Antibody mutations against a Hoyosella PE domain-containing protein

The target is a PE domain-containing protein from Hoyosella: MTTPTEQIHLLNALSGGLASGELKLSSEAIGQAIACCDAYINAMARLRRTFVNTDENHGFGNLPSGQAIGRHFADKRLEMATVLGEYIEVAERIKETFVAARQRYAETHSAHVAALGSG

The starting Fv, with heavy (HC) and light (LC) chains each numbered sequentially: VH: EVQLEESGPELVKPGASVKISCKASGYDFDYYYSNWLRQKPGQGLEWIGWVYGGYDDYNEKFKDKATLTADTSSSIVYMHLSSLTSDDNAVYFCTRSLLLYTFDYWGEGTLLTVSS VL: DILMTQTPLSLPVSLGDQASISCRSSQSLLNIFGNNNLEWYLQKPGQSPTLLIYKGSNRASGVPDRFSGSGSGTDFTLKISRVEAEDLGVYYCFQNFGHPPTFGAGTKLEVK

Backbone model:
């Protein structure tokens, strides 16, 4: 059983090995890695959206003490949205590496098939 | 040779629905978001939503107006627009993006005219 | 929604002149990695928009180096060092930081 956090750490390690050329992955494995990146990105983006909405009433009233509590919670929500944005950007960079690798594989495979068909 | 081929112009009556399409070719469709945007006559651009790999997301403004679907086997994206009024008169663009919200290739646009 | 304000809305120029277009966002678009979630698009007459600049200052593939993007946070500028006829059209700034992502109203670059 693998959590989303454990999955992204594994994907980061695989992407590093793939980018350095030390690791070779099948096209299917690369496709699965891309799908995992996007599952992570979309989960984080959905969660982040709940923290960036700041137009709502805080529910603490209009007295100075209620307004101070409301501002405190708004600040914490912005901090969380910022952190989730960081996680999204890391996962997006990992996805870019896998997509570039898969495109190279597809181009090489097509050239091989074309050469065999003409031989 | 990336291509996004949109369906042709549509002329419809108020209250009707329409389904417009965007056929993708020249790239690995499965790993790109497919987006739809709207441009009313003489006005700017609005993002409607995207569809990707069983996921979707919508601009709240359009969530009761538009439904986005994809046929992965044919690389076609569809947008269904319901309960049409003259406010829906616009050109509708499909676009692709590898990352969220960077639109590097655009279709030619589909003109929708809602006329009584 | 994040409001994107472009100025001017219309920019008449002579061919060969420099053009400068401003975009201001209602909140900072700068992320903690130092990237601005700001893009520029050009829509030539009768055509679909095309991507010119992403992350505030990076030129997209095939975009001539006479286009440059600058600025950070809330204030952004697109410059065209020597306007050519093919550069005429409407320029849009676009933010992809918030949800929904939003465009500015556009700046029409035209001769005269």
């Amino acid at each position: 059983m693998t959590t989303p956090t454990e999955q992204i750490h594994l994907l980061n390690a695989l992407s590093g090995g793939l980018a350095s050329g030390e690791l070779k992955l099948s096209s299917e494995a690369i496709g699965q890695a891309i799908a995992c990146c996007d599952a992570y990105i979309n989960a984080m983006a959905r969660l982040r959206r709940t923290f960036v909405n700041t137009d709502e009433n805080h529910g603490f009233g209009n007295l100075p003490s209620g307004q101070a509590i409301g501002r405190h919670f708004a600040d914490k929500r912005l901090e969380m949205a910022t952190v989730l944005g960081e996680y999204i950007e890391v996962a997006e960079r990992i996805k870019e590496t896998f997509v570039a690798a898969r495109q190279r594989y597809a181009e090489t495979h097509s050239a091989h098939v074309a050469a065999l068909g003409s031989g | 040779e990336v291509q996004l081929e949109e369906s042709g112009p549509e002329l419809v009556k108020p209250g009707a629905s329409v389904k417009i399409s965007c056929k993708a070719s020249g790239y690995d469709f499965d790993y790109y978001y497919s987006n739809w945007l709207r441009q009313k006559p003489g006005q700017g651009l609005e993002w409607i939503g995207w569809v990707y790999g069983g996921y979707d997301d919508y601009n709240e403004k359009f969530k009761d107006k538009a439904t986005l679907t994809a046929d992965t086997s044919s690389s076609i994206v569809y947008m269904h627009l319901s309960s049409l009024t003259s406010d829906d008169n616009a050109v509708y663009f499909c676009t692709r993006s590898l990352l969220l919200y960077t639109f590097d290739y655009w279709g030619e646009g589909t003109l929708l005219t809602v006329s009584s | 929604d994040i409001l994107m304000t472009q100025t001017p809305l219309s920019l008449p120029v002579s061919l060969g002149d420099q053009a400068s277009i401003s975009c201001r966002s209602s909140q900072s678009l700068l992320n903690i990695f130092g990237n601005n979630n700001l893009e520029w698009y050009l829509q030539k007459p009768g055509q679909s928009p095309t991507l010119l600049i992403y992350k505030g200052s990076n030129r997209a593939s095939g975009v001539p180096d006479r286009f440059s993007g600058s600025g950070s946070g809330t204030d952004f500028t697109l410059k065209i060092s020597r306007v050519e006829a093919e550069d005429l059209g409407v320029y849009y700034c676009f933010q992809n930081f918030g949800h929904p992502p939003t465009f500015g109203a556009g700046t029409k670059l035209e001769v005269k």

Every structure and effect described here is a prediction, and none rests on a binding measurement.

1. HC Tyr52, in CDR-H2, lies against the target's Asp38 and hydrogen-bonds to it. What does Y52D do? The design is predicted to bind worse than the starting Fv, which serves as the baseline. No reliable pose emerges, but placing one carboxylate beside another probably causes repulsion.

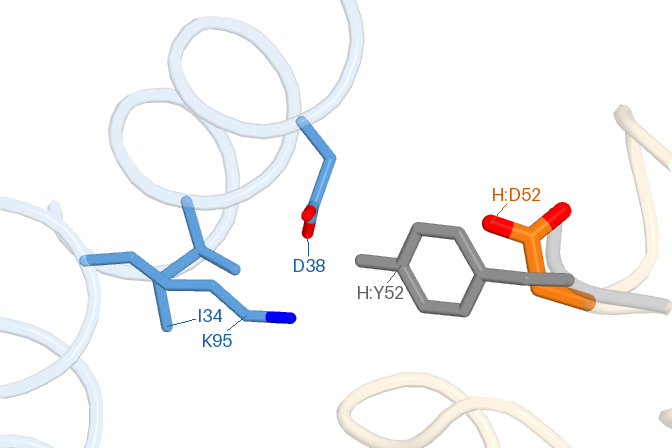
HC Y52D overlaid on the baseline pose, with the old side chain gray, the new one orange and target Ile34, Asp38 and Lys95 blue. Only one of the repeated predictions is pictured each time, with dashes for its possible hydrogen bonds; the text counts only contacts that most of the models share.

2. HC Tyr33, in CDR-H1, hydrogen-bonds to target Asp38 and Asn42. How does Y33F fare? The mutation is expected to hurt, and the binder's placement becomes uncertain. Phenylalanine keeps the ring but lacks the hydroxyl, suggesting that those polar contacts matter.

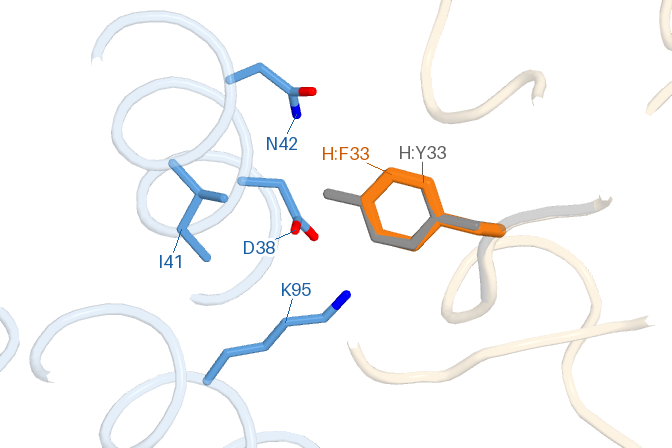
HC Y33F overlaid on the baseline pose, near target Asp38 and Asn42.

3. HC Leu100, in CDR-H3, rests on target Ile41. What follows from L100I? Binding is predicted to be worse, with no dependable pose to inspect. Isoleucine is similarly hydrophobic but branches nearer the backbone, so shape may be the problem.

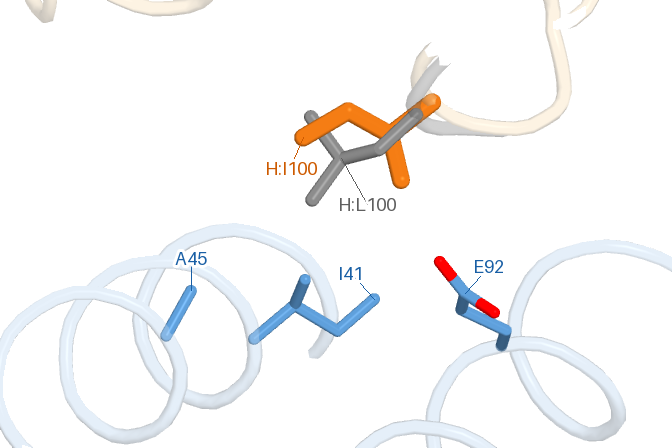
HC L100I overlaid on the baseline pose, near target Ile41, Ala45 and Glu92.

4. What if HC L100F replaces that same leucine against target Ile41? This too is predicted to be harmful. The new contacts are uncertain, but the ring may be too bulky for a space that suits leucine.

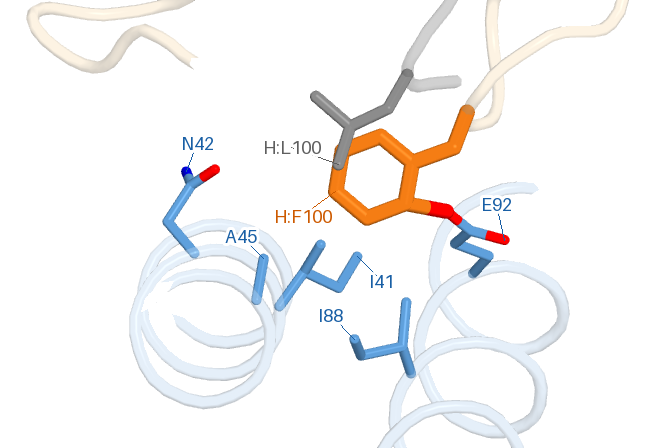
HC L100F with target Ile41, Ala45 and Ile88.

5. HC Tyr55, in CDR-H2, leans on target Asn42. How does Y55H compare? It is expected to hurt, and the complex cannot be modelled with confidence. The smaller, more polar ring may cover the asparagine less well.

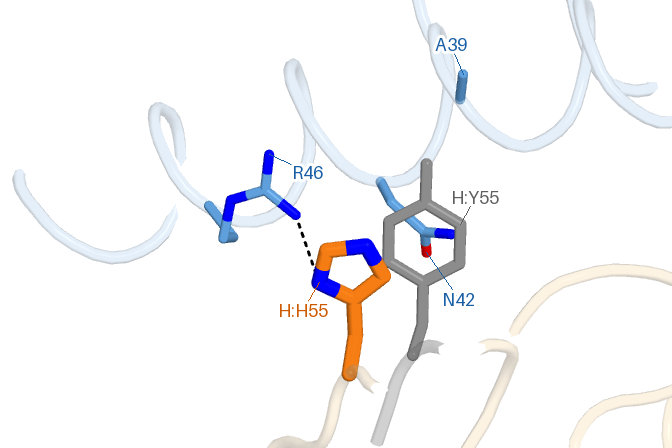
HC Y55H with target Ala39, Asn42 and Arg46.

6. What happens when Y33K removes HC Tyr33, the hydrogen-bond partner of target Asp38 and Asn42? The design is predicted to bind worse and yields no trustworthy pose. Although lysine complements the aspartate's charge, a flexible amine apparently cannot replace a hydroxyl held on a rigid ring.

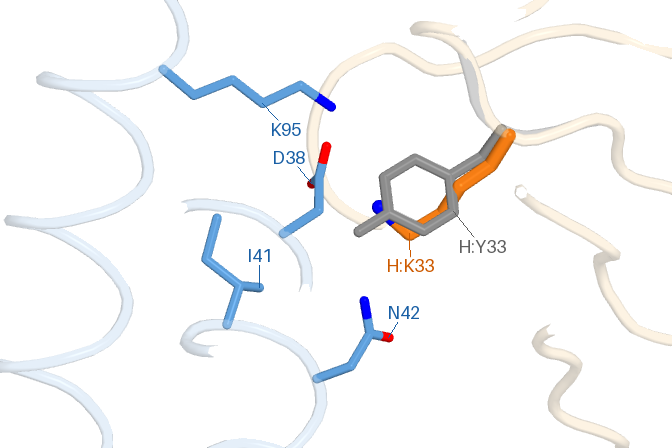
HC Y33K overlaid on the baseline pose, near target Asp38, Asn42 and Lys95.

7. HC Asp56, in CDR-H2, only grazes target Arg46. What is the effect of D56P? It is predicted to be harmful, leaving the binding geometry unresolved. So faint a contact hardly explains this; proline may instead distort the loop that carries HC Tyr55 and Asp57.

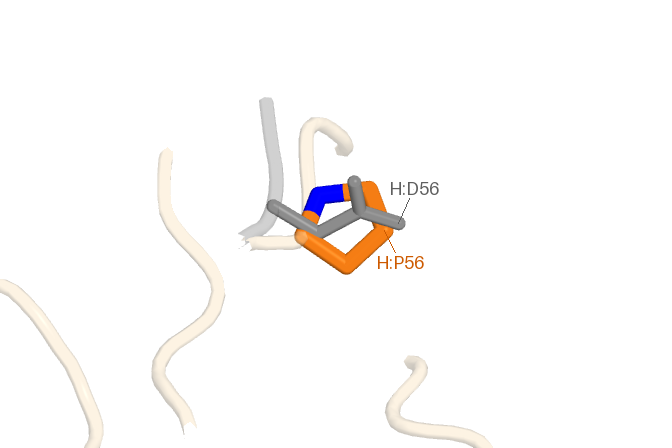
HC D56P overlaid on the baseline pose, with no target residue near enough to show.

8. LC Asn35, in CDR-L1, brushes target Glu89 and Arg93. What does N35E bring? Predicted binding is about the same, so the baseline stands. The glutamate forms a salt bridge with Arg93, but hydrogen bonds disappear from HC Tyr31 to target Lys95, LC Asn31 to target Glu89 and LC Phe97 to target Arg48. The gain and losses plausibly cancel.

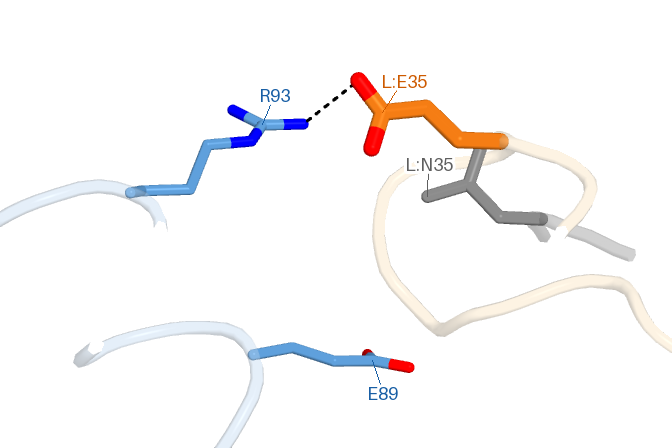
LC N35E with target Glu89 and Arg93.

9. HC Leu99, in CDR-H3, sits against target Glu92 and Glu96. How does L99R fare? The design is predicted to bind far better and becomes the baseline. Arginine keeps that packing and adds a salt bridge to Glu96. Elsewhere, HC Leu98 now meets target Glu96, the LC Ile32 backbone hydrogen-bonds to target Glu86, and LC Asn35 bonds to target Glu89. HC Tyr31 loses touch with target Gly31, and HC Leu98 loses its backbone hydrogen bond to target Lys95. This acidic patch probably prefers a polar partner to a purely hydrophobic one.

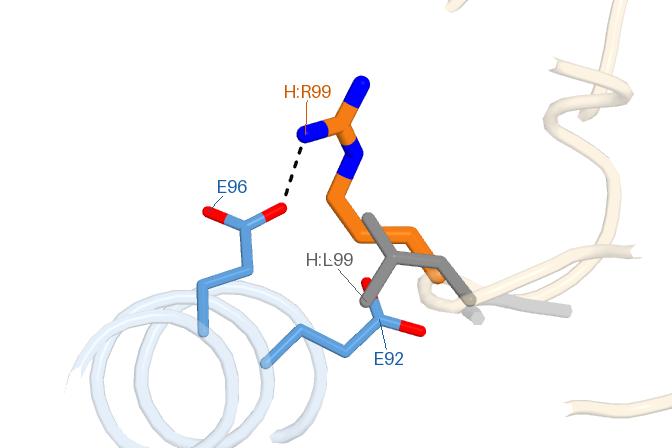
HC L99R with target Glu92 and Glu96.

10. LC Phe97, in CDR-L3, now nestles against target Leu78 and Thr82 and makes a backbone hydrogen bond to target Arg48. What does F97Y do? It is expected to hurt. Tyrosine keeps the bond but packs against Arg48 instead, while HC Leu98 regains its backbone bond to target Lys95. The added hydroxyl may fit poorly beside Leu78, displacing the ring.

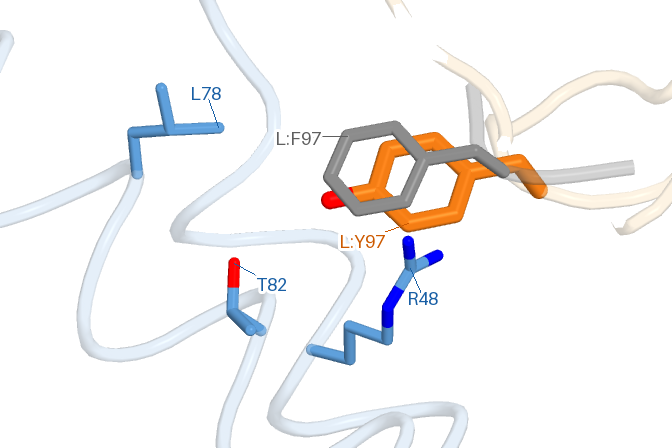
LC F97Y with target Arg48, Leu78 and Thr82.

11. HC Tyr52 still touches and hydrogen-bonds to target Asp38. What comes of Y52K? The mutation is predicted to be helpful and joins the baseline. Lysine lies against Asp38 and forms a salt bridge with it, and the backbone bond between HC Leu98 and target Lys95 returns. Together with Y52D, this points to a preference for complementary charge.

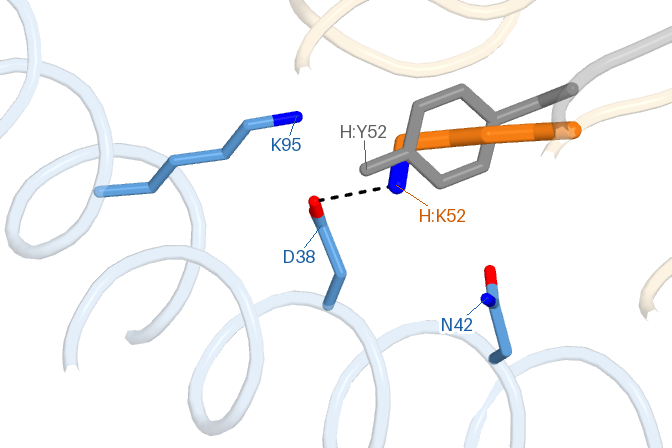
HC Y52K with target Asp38, Asn42 and Lys95.

12. LC Ile32, in CDR-L1, contacts target Glu86 through packing and a backbone hydrogen bond. How does I32N compare? It is expected to help and is carried forward. Asparagine preserves those contacts and adds a side-chain hydrogen bond to Glu86, so its amide likely suits the carboxylate better than a hydrocarbon does.

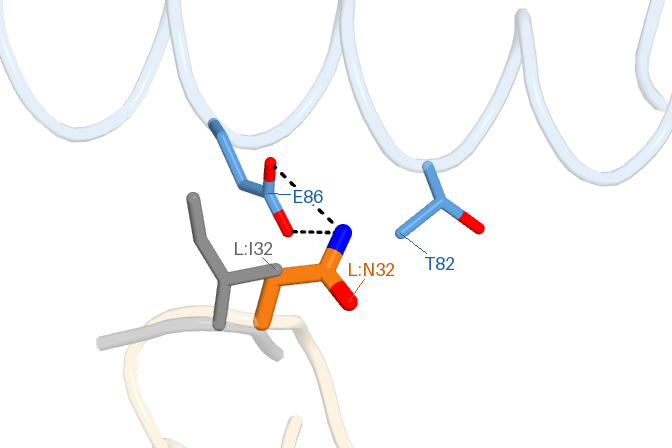
LC I32N with target Thr82 and Glu86.

13. HC Trp50, in CDR-H2, makes only glancing contact with target Asn42 in this baseline. What does W50Y change? It is predicted to be harmless but no better, and is not kept. Tyrosine just reaches target Asn42 and Arg49, while HC Tyr33 and Tyr55 settle against target Asp38. Neither ring at position 50 seems to contribute much directly.

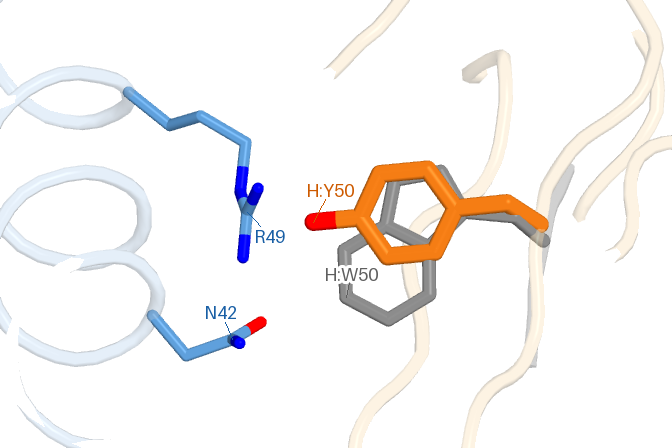
HC W50Y with target Asn42 and Arg49.

14. HC Tyr31, in CDR-H1, lies against target Ile34 and Arg102, hydrogen-bonds to that arginine and makes a backbone bond to target Lys95. What about Y31E? Binding is expected to stay about level, and tyrosine remains. Glutamate retains the Ile34 and Lys95 contacts, touches target Val99 and forms a salt bridge with Arg102, which may offset the lost ring packing.

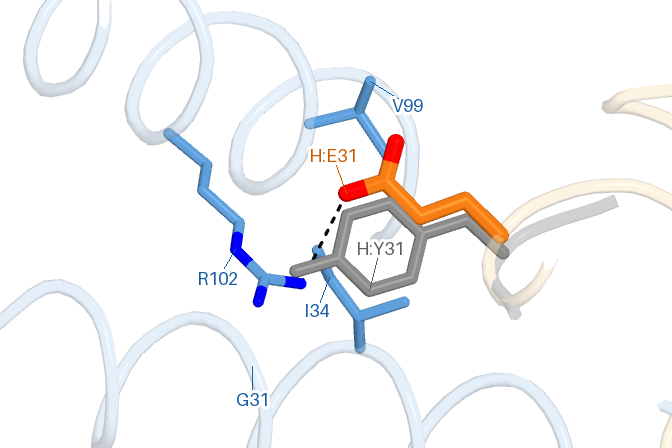
HC Y31E with target Ile34, Val99 and Arg102.

15. HC Arg99 packs against target Glu92 and Glu96 and pairs with the latter's charge. What does R99S do? The mutation is predicted to be roughly neutral, so arginine stays. Serine still touches Glu92 and hydrogen-bonds to Glu96. The large predicted gain from L99R may therefore owe more to replacing leucine with a polar partner than to positive charge itself.

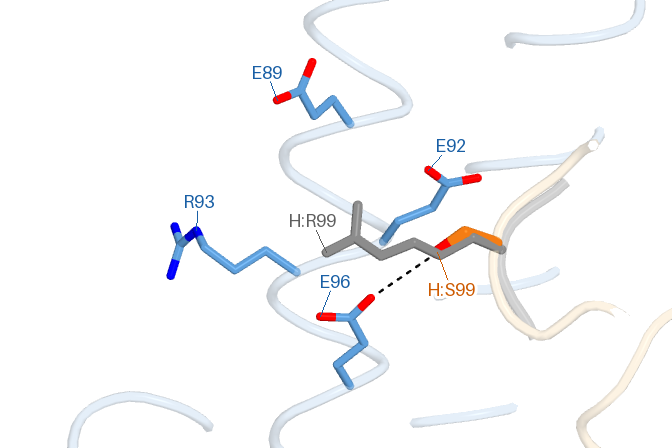
HC R99S with target Glu89, Glu92, Arg93 and Glu96.

16. LC Phe33, in CDR-L1, covers target Glu86, Glu89 and Val90. How does F33Y fare? It is expected neither to help nor to hurt, leaving the baseline unchanged. Tyrosine packs against Glu86 and Val90 but not Glu89, and HC Lys52 loses its packing with target Asp38. The hydroxyl appears to find no useful partner.

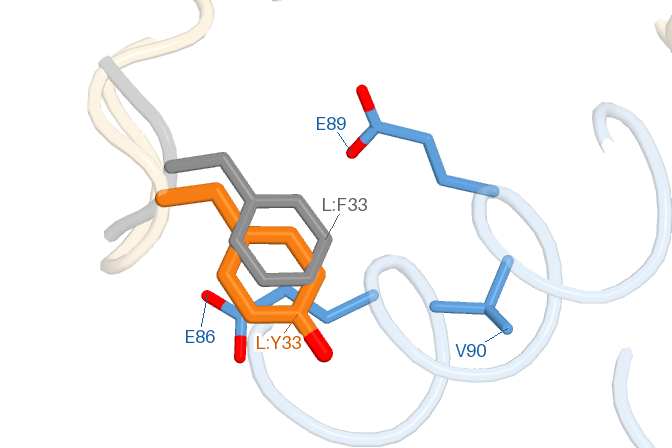
LC F33Y with target Glu86, Glu89 and Val90.

17. What if LC F33K instead replaces the ring over target Glu86, Glu89 and Val90? The design is predicted to bind about as well and is not adopted. Lysine packs only against Glu86, without a salt bridge. The contacts do not explain the tie, though general attraction to the acidic surface may compensate.

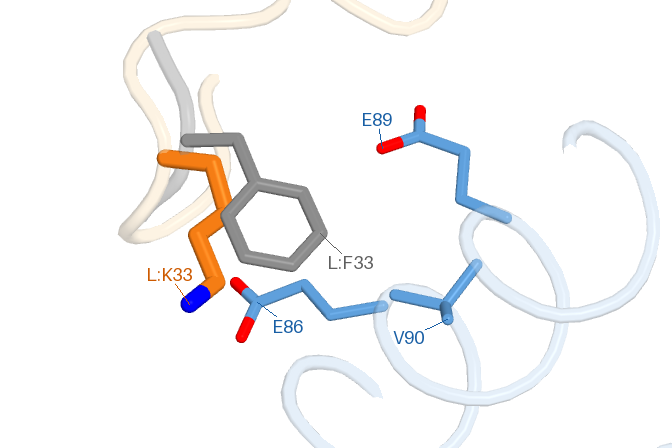
LC F33K with target Glu86, Glu89 and Val90.

The best design combines HC Y52K, HC L99R and LC I32N, has a confidently modelled interface and is predicted to bind far better than the start: VH: EVQLEESGPELVKPGASVKISCKASGYDFDYYYSNWLRQKPGQGLEWIGWVKGGYDDYNEKFKDKATLTADTSSSIVYMHLSSLTSDDNAVYFCTRSLRLYTFDYWGEGTLLTVSS VL: DILMTQTPLSLPVSLGDQASISCRSSQSLLNNFGNNNLEWYLQKPGQSPTLLIYKGSNRASGVPDRFSGSGSGTDFTLKISRVEAEDLGVYYCFQNFGHPPTFGAGTKLEVK

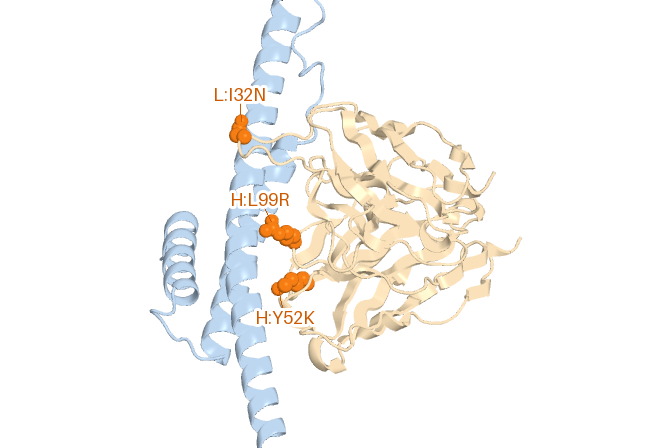
The final complex, with the target pale blue, the binder pale orange and the side chains from HC Y52K, HC L99R and LC I32N as orange spheres.

The predictions favor polar partners for this target's acidic helical surfaces: arginine or serine at HC 99 for Glu96, lysine at HC 52 for Asp38, and asparagine at LC 32 for Glu86. They also favor keeping HC Tyr33 and Tyr55 by target Asn42, HC Leu100 on target Ile41, and LC Phe97 on target Leu78 and Thr82. Salt bridges from HC Asp28 to target Arg102 and from HC Asp57 to target Arg49 appear in both the starting and final models, though no mutation tests them.

HC 31, HC 50, LC 33 and LC 35 tolerate the substitutions tried, and a new salt bridge does not by itself ensure better predicted binding. The predictions argue against an acid at HC 52, leucine at HC 99 and proline at HC 56, and against even conservative swaps at HC 33, HC 55, HC 100 and LC 97, where precise shape and hydrogen bonding seem to matter.